Side-chain swaps in a nanobody modelled against an SCP2 domain-containing protein

The starting design is a 114-residue nanobody that sits against an SCP2 domain-containing protein from Pseudonocardiaceae, using framework residues as well as its three CDR loops. All structures and binding effects here are computed, not measured.

Target: MSAVEFMSPEHVTAMNALLRDDPTVRAACARVPGRRVLAYRLADGPGGRDVHWTVTVGGTGGTVRFGLDEVPDPDVLVVGEWPRMIRATRASRDGVEQDPGCTAEGDTAVLAEIGEALAVARAVATLPVEFPELPGERHEG

Starting binder: QVQLVESGGGLVQAGGSLRLSCAASGSNLSDDYMGWYRQAPGKQRELVAAIMDGPPILYADSVKGRFTLSRDNAKNTVYLQMNSLKPEDTAVYYCNVYDPGSYWGQGTQVTVSS

Here is the predicted structure of the unmutated complex.
Amino acid sequence: MSAVEFMSPEHVTAMNALLRDDPTVRAACARVPGRRVLAYRLADGPGGRDVHWTVTVGGTGGTVRFGLDEVPDPDVLVVGEWPRMIRATRASRDGVEQDPGCTAEGDTAVLAEIGEALAVARAVATLPVEFPELPGERHEG
Amino acid sequence: QVQLVESGGGLVQAGGSLRLSCAASGSNLSDDYMGWYRQAPGKQRELVAAIMDGPPILYADSVKGRFTLSRDNAKNTVYLQMNSLKPEDTAVYYCNVYDPGSYWGQGTQVTVSS
Repeated sequence: MSAVEFMSPEHVTAMNALLRDDPTVRAACARVPGRRVLAYRLADGPGGRDVHWTVTVGGTGGTVRFGLDEVPDPDVLVVGEWPRMIRATRASRDGVEQDPGCTAEGDTAVLAEIGEALAVARAVATLPVEFPELPGERHEG
Repeated sequence: QVQLVESGGGLVQAGGSLRLSCAASGSNLSDDYMGWYRQAPGKQRELVAAIMDGPPILYADSVKGRFTLSRDNAKNTVYLQMNSLKPEDTAVYYCNVYDPGSYWGQGTQVTVSS
């Protein structure tokens, strides 16, 4: 069975399935005051289009939920470039820290409020992934 | 029993540099989310820089290019290198870590004079 592509619809669906009823995620979300939304807007994605990622913490359902649609009025908006984000994330997996070039806007204190919930969600919903091939990049495996 | 100790703050002239440290005990920082936040008098606490599991590093727009986050897992310590400091960087700087539960240090004062 091949791994899913990082932040594809299949990846998001699989992560959300693991998170939905997990009691440790629910407990972490209960410590977050209300509903918090972290959104990403990443330029220069496939087809030259913006890529949107969303993480909703708490609120209805009391869990962490990933999404791929642009949402209005997030608590925090992370702005960057999709290819640079992918390179930095892939490098981090290999133990190399690389600045993705992203910045955060909005009520950035929210990041501290949701950090535990995000860490617990990572522990629950880690899946094997493939990273997308980037334009002009050679893959060495 | 996670304890965080911030250090490296102080008084510095505009254009100068400081390096903040956050040393952890009772926790292993290698796999934790962590961040630096700051709060100036009369202002809301705001992000300065964070290591997150994806994206791996995130900076506030106001500090990008001037501040660099790094960590030394052998010393269980994270650093914030602050270059080209401005009076608007004056604030108490706090380290925040997640390692079942959210933990904060007591803060270290950074004062940038003109």

Numbering is sequential along each chain, not an antibody scheme. In CDR2, binder P55 and P56 rest on target Y40, M85, A88 and S92, while L58 and Y59 lie along the target strand C102 to A104. Binder Y33, Y37, L47, Y98 and W104 cover the target helix spanning T108 to R122. Each variant is made from, and compared with, the best design so far, called the template.

I51V shortens a binder CDR2 residue that only grazes target E97. The prediction flags a large loss of affinity. No reliable pose emerges, which so marginal a contact does not explain. The isoleucine may support the loop from within.

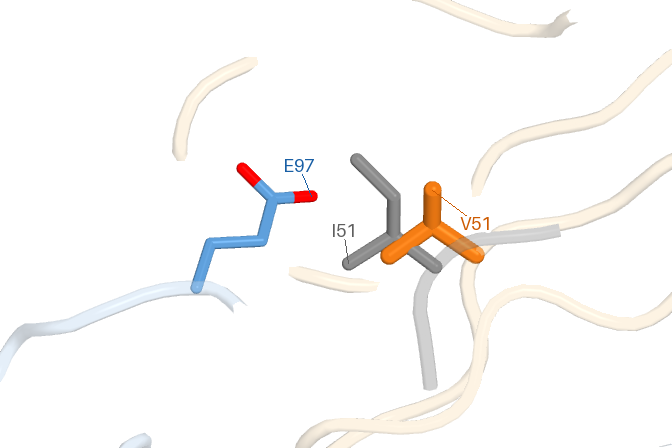
I51V near target E97, with the old side chain in gray, the new one in orange and target residues in blue. Each close-up shows one of several predicted models, with close polar atoms joined by dashes; the text follows the consensus of the predictions, so the two can differ.

P56K replaces the binder proline nestled against target A88, S92 and P100. It leaves the predicted hold on the target much looser, and the binder finds no convincing placement. A flexible, charged lysine probably neither fits this compact site nor constrains the loop as proline does.

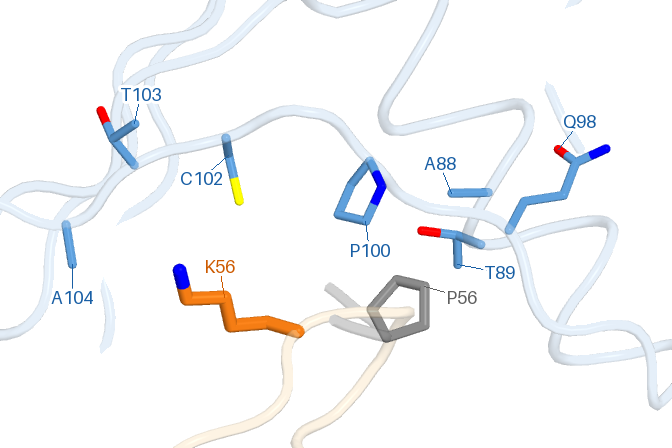
P56K among target A88, T89, P100 and C102.

G101V adds a side chain in CDR3, where the binder's glycine backbone hydrogen-bonds to target E116. Computed affinity declines steeply from the template. The pose becomes uncertain, possibly because a side chain branching next to the backbone restricts the loop's shape.

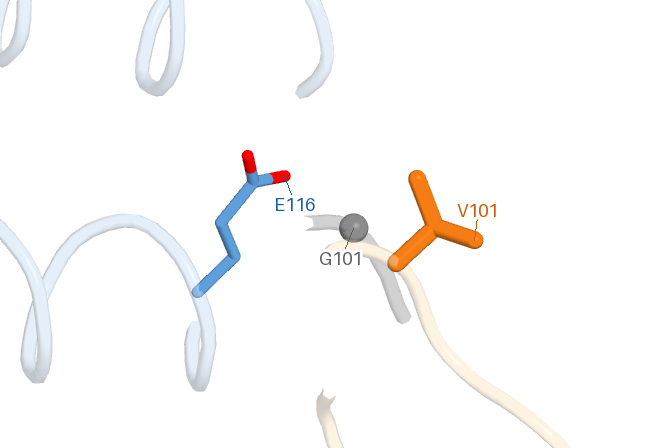
G101V beside target E116.

D31K reverses a charge in CDR1, where the binder's aspartate has a backbone hydrogen bond with target R122. This swap is predicted to help binding and enters the template. The lysine only brushes R122, so direct contacts do not account for the gain.

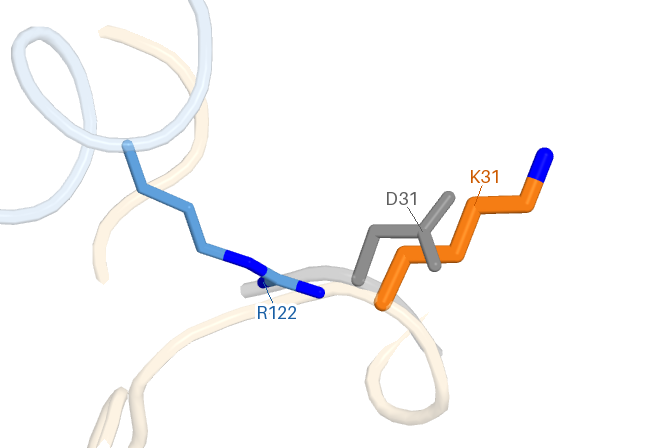
D31K beside target R122.

I57L, L58I and Y98F come together. Binder I57 skims target Q98 to P100, L58 packs against target V78 and C102 to A104, and Y98 meets target E116 and A119. With these swaps, the template is expected to remain by far the better binder. L57 leans on target P100 and F98 on target G115, while I58 keeps only V78 and A104. Backbone hydrogen bonds to target T108 and Y40 also disappear. Poorer seating on the strand may contribute, but no swap is isolated.

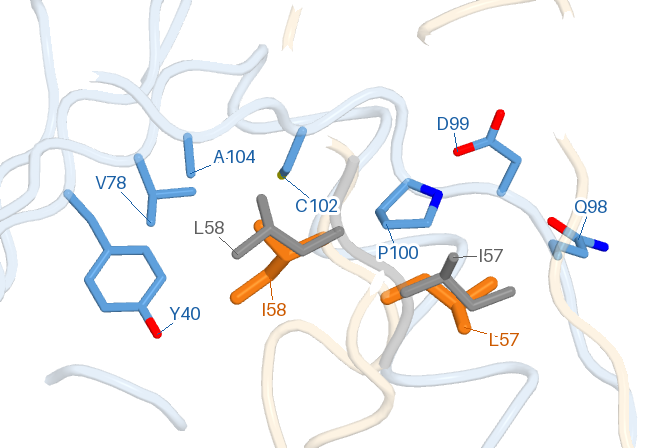
L58I and I57L near target V78, P100, C102 and A104.

G101R changes the CDR3 glycine, which now makes only faint contact with target E116. What follows is a predicted enhancement of binding, and the swap is kept. The arginine forms a salt bridge with E116 and packs against target R31 despite their like charges. Binder Y59 and D61 also gain backbone hydrogen bonds to the target strand. A long side chain, unbranched near the backbone, may reach E116 without the strain suspected for valine.

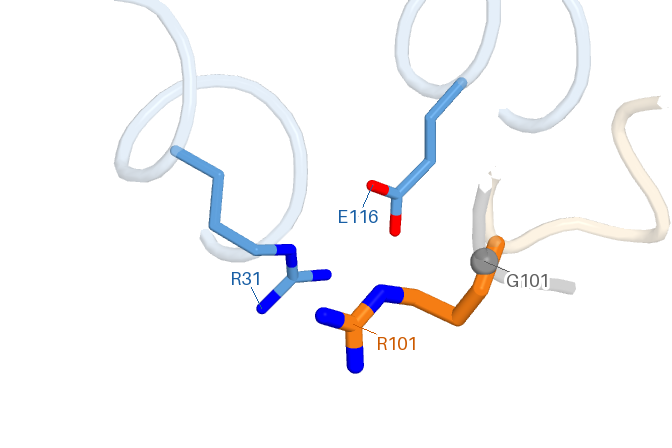
G101R with target R31 and E116.

K31R, Y59P and R101N alter one binder residue in each CDR. K31 has a backbone hydrogen bond with target R122, Y59 pairs with the backbone of target C102 and A104, and R101 bridges to target E116. The model flags a large affinity loss and yields no dependable pose. Proline lacks the amide hydrogen used in strand pairing and asparagine cannot form a salt bridge, though their separate effects are unknown.

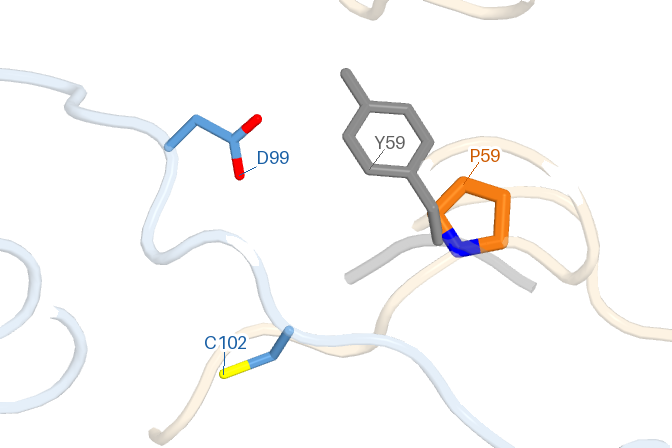
Y59P near target D99 and C102, with the variant laid onto the earlier design's pose.

M52E puts a charge in CDR2, where the binder's methionine lightly touches target L118. The computed hold becomes looser than the template's. The glutamate finds no lasting partner, although binder Y33 gains a hydrogen bond to target R122. An unpaired charge beside a nonpolar surface is a plausible cost.

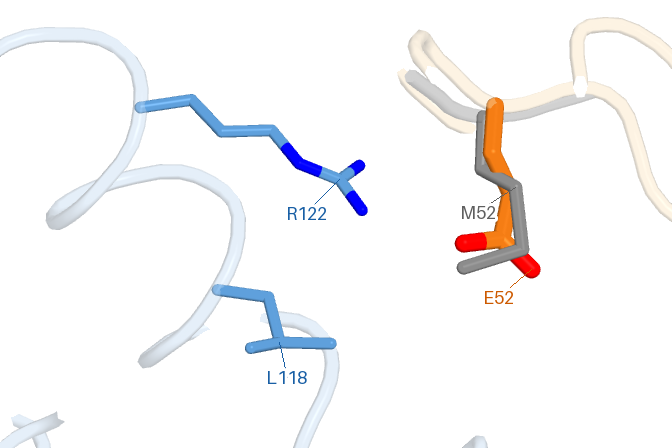
M52E near target L118 and R122.

P100D replaces the binder's CDR3 proline, which rests on target V120. Predicted affinity falls far below the template's. The aspartate just reaches target E116, and binder Y33 and Y37 lose packing along the helix. Lost loop rigidity and an acid near E116 could both contribute.

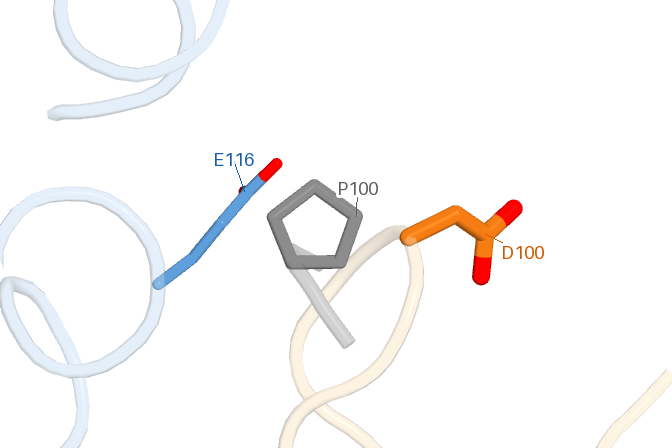
P100D near target E116, with the old binder laid onto the new pose.

L58I, Y98F and P100G are combined. Binder L58 covers target V78 and the C102 strand, Y98 hydrogen-bonds to the backbone of target A112, and P100 contacts target V120. The set is predicted to hinder binding severely. I58 again loses C102 and T103, F98 lacks the hydroxyl for the hydrogen bond, and G100 gives up V120. Each is a plausible cause, and their shares cannot be separated.

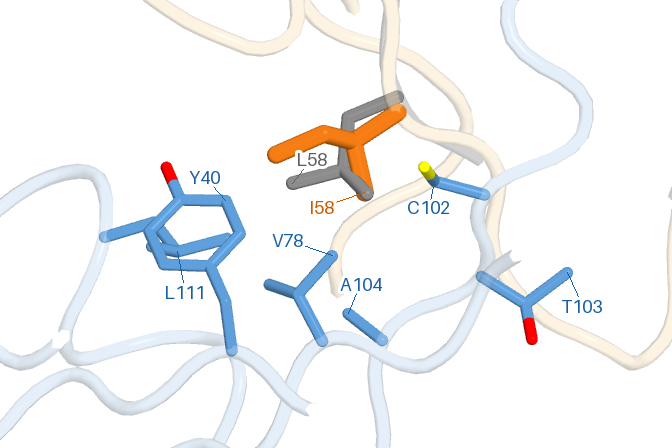
L58I with target V78, C102, T103 and A104.

G54F adds an aromatic ring in CDR2, where the binder's glycine has only a backbone hydrogen bond to target Y40. The variant is expected to outperform the template and replaces it. Phenylalanine keeps that bond and packs among target F6, M7, Y40, L42, W53, M85 and T89. It probably helps by filling a largely hydrophobic pocket that glycine leaves empty.

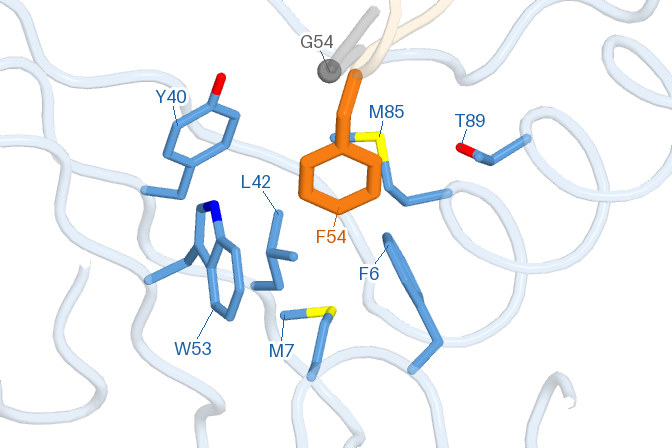
G54F among target F6, M7, Y40, L42, W53, M85 and T89.

Y33D, Y98I and D99S come next. Binder Y33 lies on target L118, A119 and R122, Y98 bonds to target A112 and covers G115 and E116, and binder D99 has no persistent contact. The computed result is enhanced binding, and all three are carried forward. D33 takes over the salt bridge to target R122 from binder D53, I98 touches target G115, and S99 stays free. Binder S102 gains a backbone hydrogen bond to target E116, while binder P100 leaves V120. Better charge matching along the helix may be responsible, but no single swap can be credited.

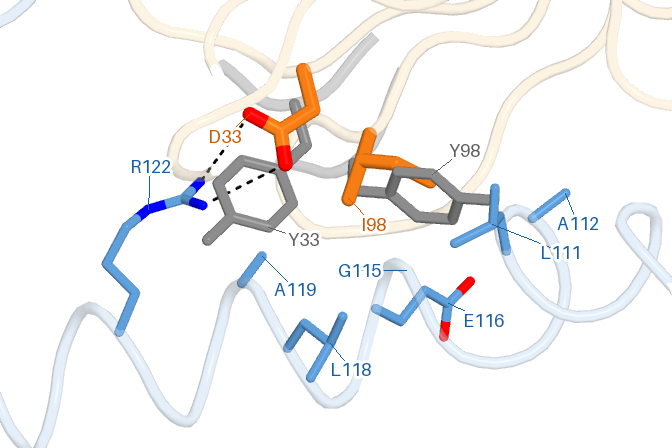
Y98I and Y33D along target A112, G115, E116, A119 and R122.

D53E, F54N and I57L all fall in CDR2. Binder D53 forms a salt bridge with target R93, F54 fills the pocket, and I57 grazes the target loop around P100. The prediction flags essentially no change in affinity, so the template stays. N54 keeps the backbone bond to target Y40 but vacates the pocket. E53 bridges to both target R93 and R122, L57 packs on target D99 and P100, and strand pairing increases. These gains may offset the loss of the ring.

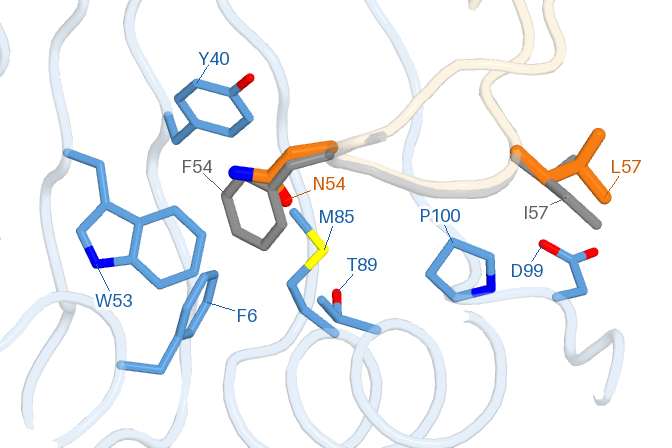
F54N and I57L with target F6, Y40, W53, M85, D99 and P100.

R101L removes the charge from a binder residue now packed against target R31 and E116. It leaves the predicted hold about as it was and is not adopted. Leucine still contacts E116, suggesting that in this template reach and shape matter more than charge. Unlike valine, both leucine and arginine are unbranched at the first side-chain carbon.

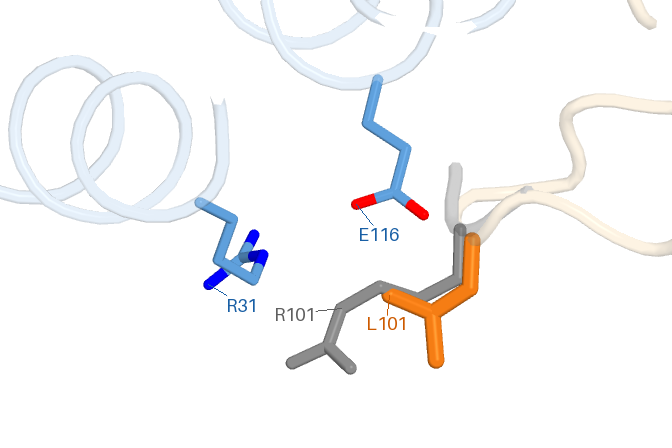
R101L with target R31 and E116.

D53W replaces the binder aspartate that pairs with target R93 and rests on R122. Computed affinity shows no real departure from the template, which is retained. The tryptophan packs against both arginines and has a backbone hydrogen bond with R93, perhaps compensating for the salt bridge.

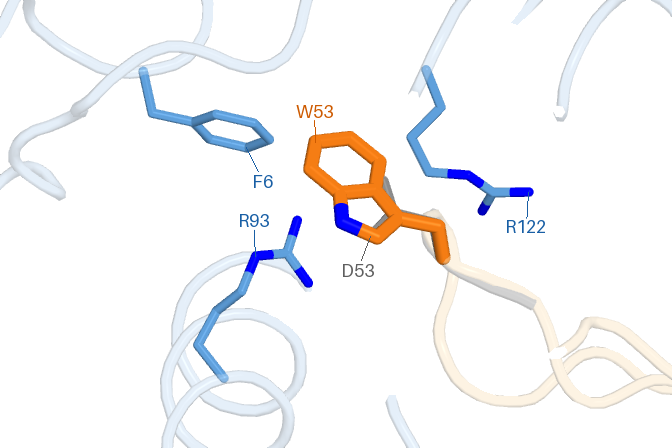
D53W with target F6, R93 and R122.

D53E, L58D and Y59E place acids along CDR2. Binder D53 pairs with target R93, L58 covers target V78 and the strand, and Y59 bonds to the backbone of target A104. The combination is predicted to hinder binding greatly. The pose shifts: E53 scarcely reaches the arginines, D58 approaches the like charge of target D99, and binder F54 loses target Y40 and M85. E59 keeps its backbone bond. A charge on the nonpolar site of L58 is a likely cause, though not an isolated one.

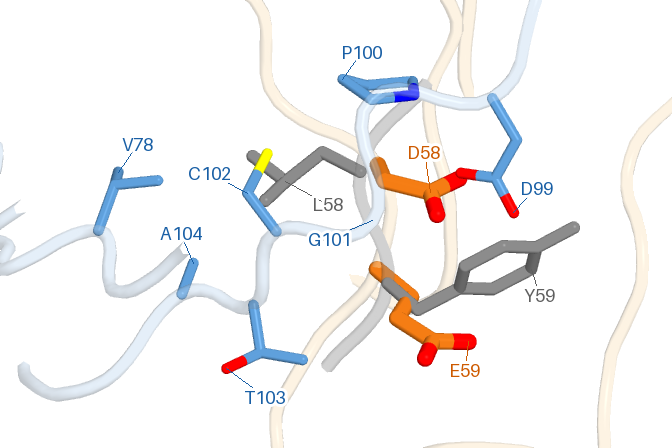
L58D and Y59E near target V78, D99, C102, T103 and A104.

The best design overall carries D31K, Y33D, G54F, Y98I, D99S and G101R. It is predicted to bind far better than the start, with a confidently modelled interface.

Final binder: QVQLVESGGGLVQAGGSLRLSCAASGSNLSKDDMGWYRQAPGKQRELVAAIMDFPPILYADSVKGRFTLSRDNAKNTVYLQMNSLKPEDTAVYYCNVISPRSYWGQGTQVTVSS

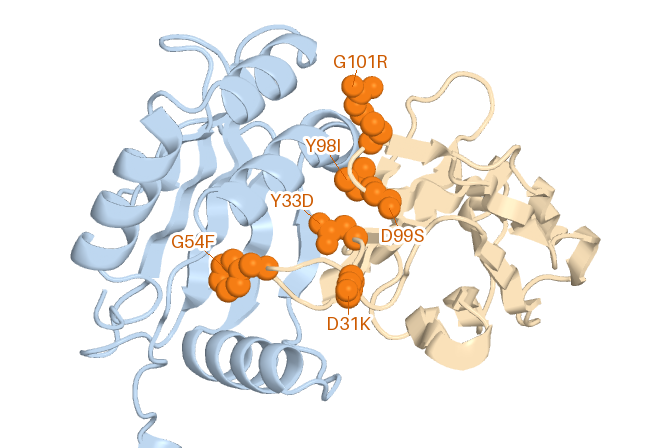
The final complex, with the target in pale blue, the binder in pale orange and side chains that differ from the start as orange spheres.

The predictions favor a binder anchored through CDR2, with an aromatic ring at 54 in the pocket around target Y40 and M85, proline at 56, leucine at 58 and a backbone at 59 free to pair with target A104. Along the target helix, binder Y37, L47 and W104 cover T108 and A112. The favored design also has lysine at 31, an acid at 33 facing target R122, isoleucine at 98 and serine at 99, with the last three supported only as a group. Binder position 101 suits arginine or leucine against target E116, and 53 tolerates aspartate or tryptophan beside target R93.

The predictions argue against valine at binder positions 51 and 101, lysine at 56, and acids at 52 and 100. Every variant that replaces L58 or introduces Y98F or Y59P also fares much worse in the modelling, although these swaps appear only in combination.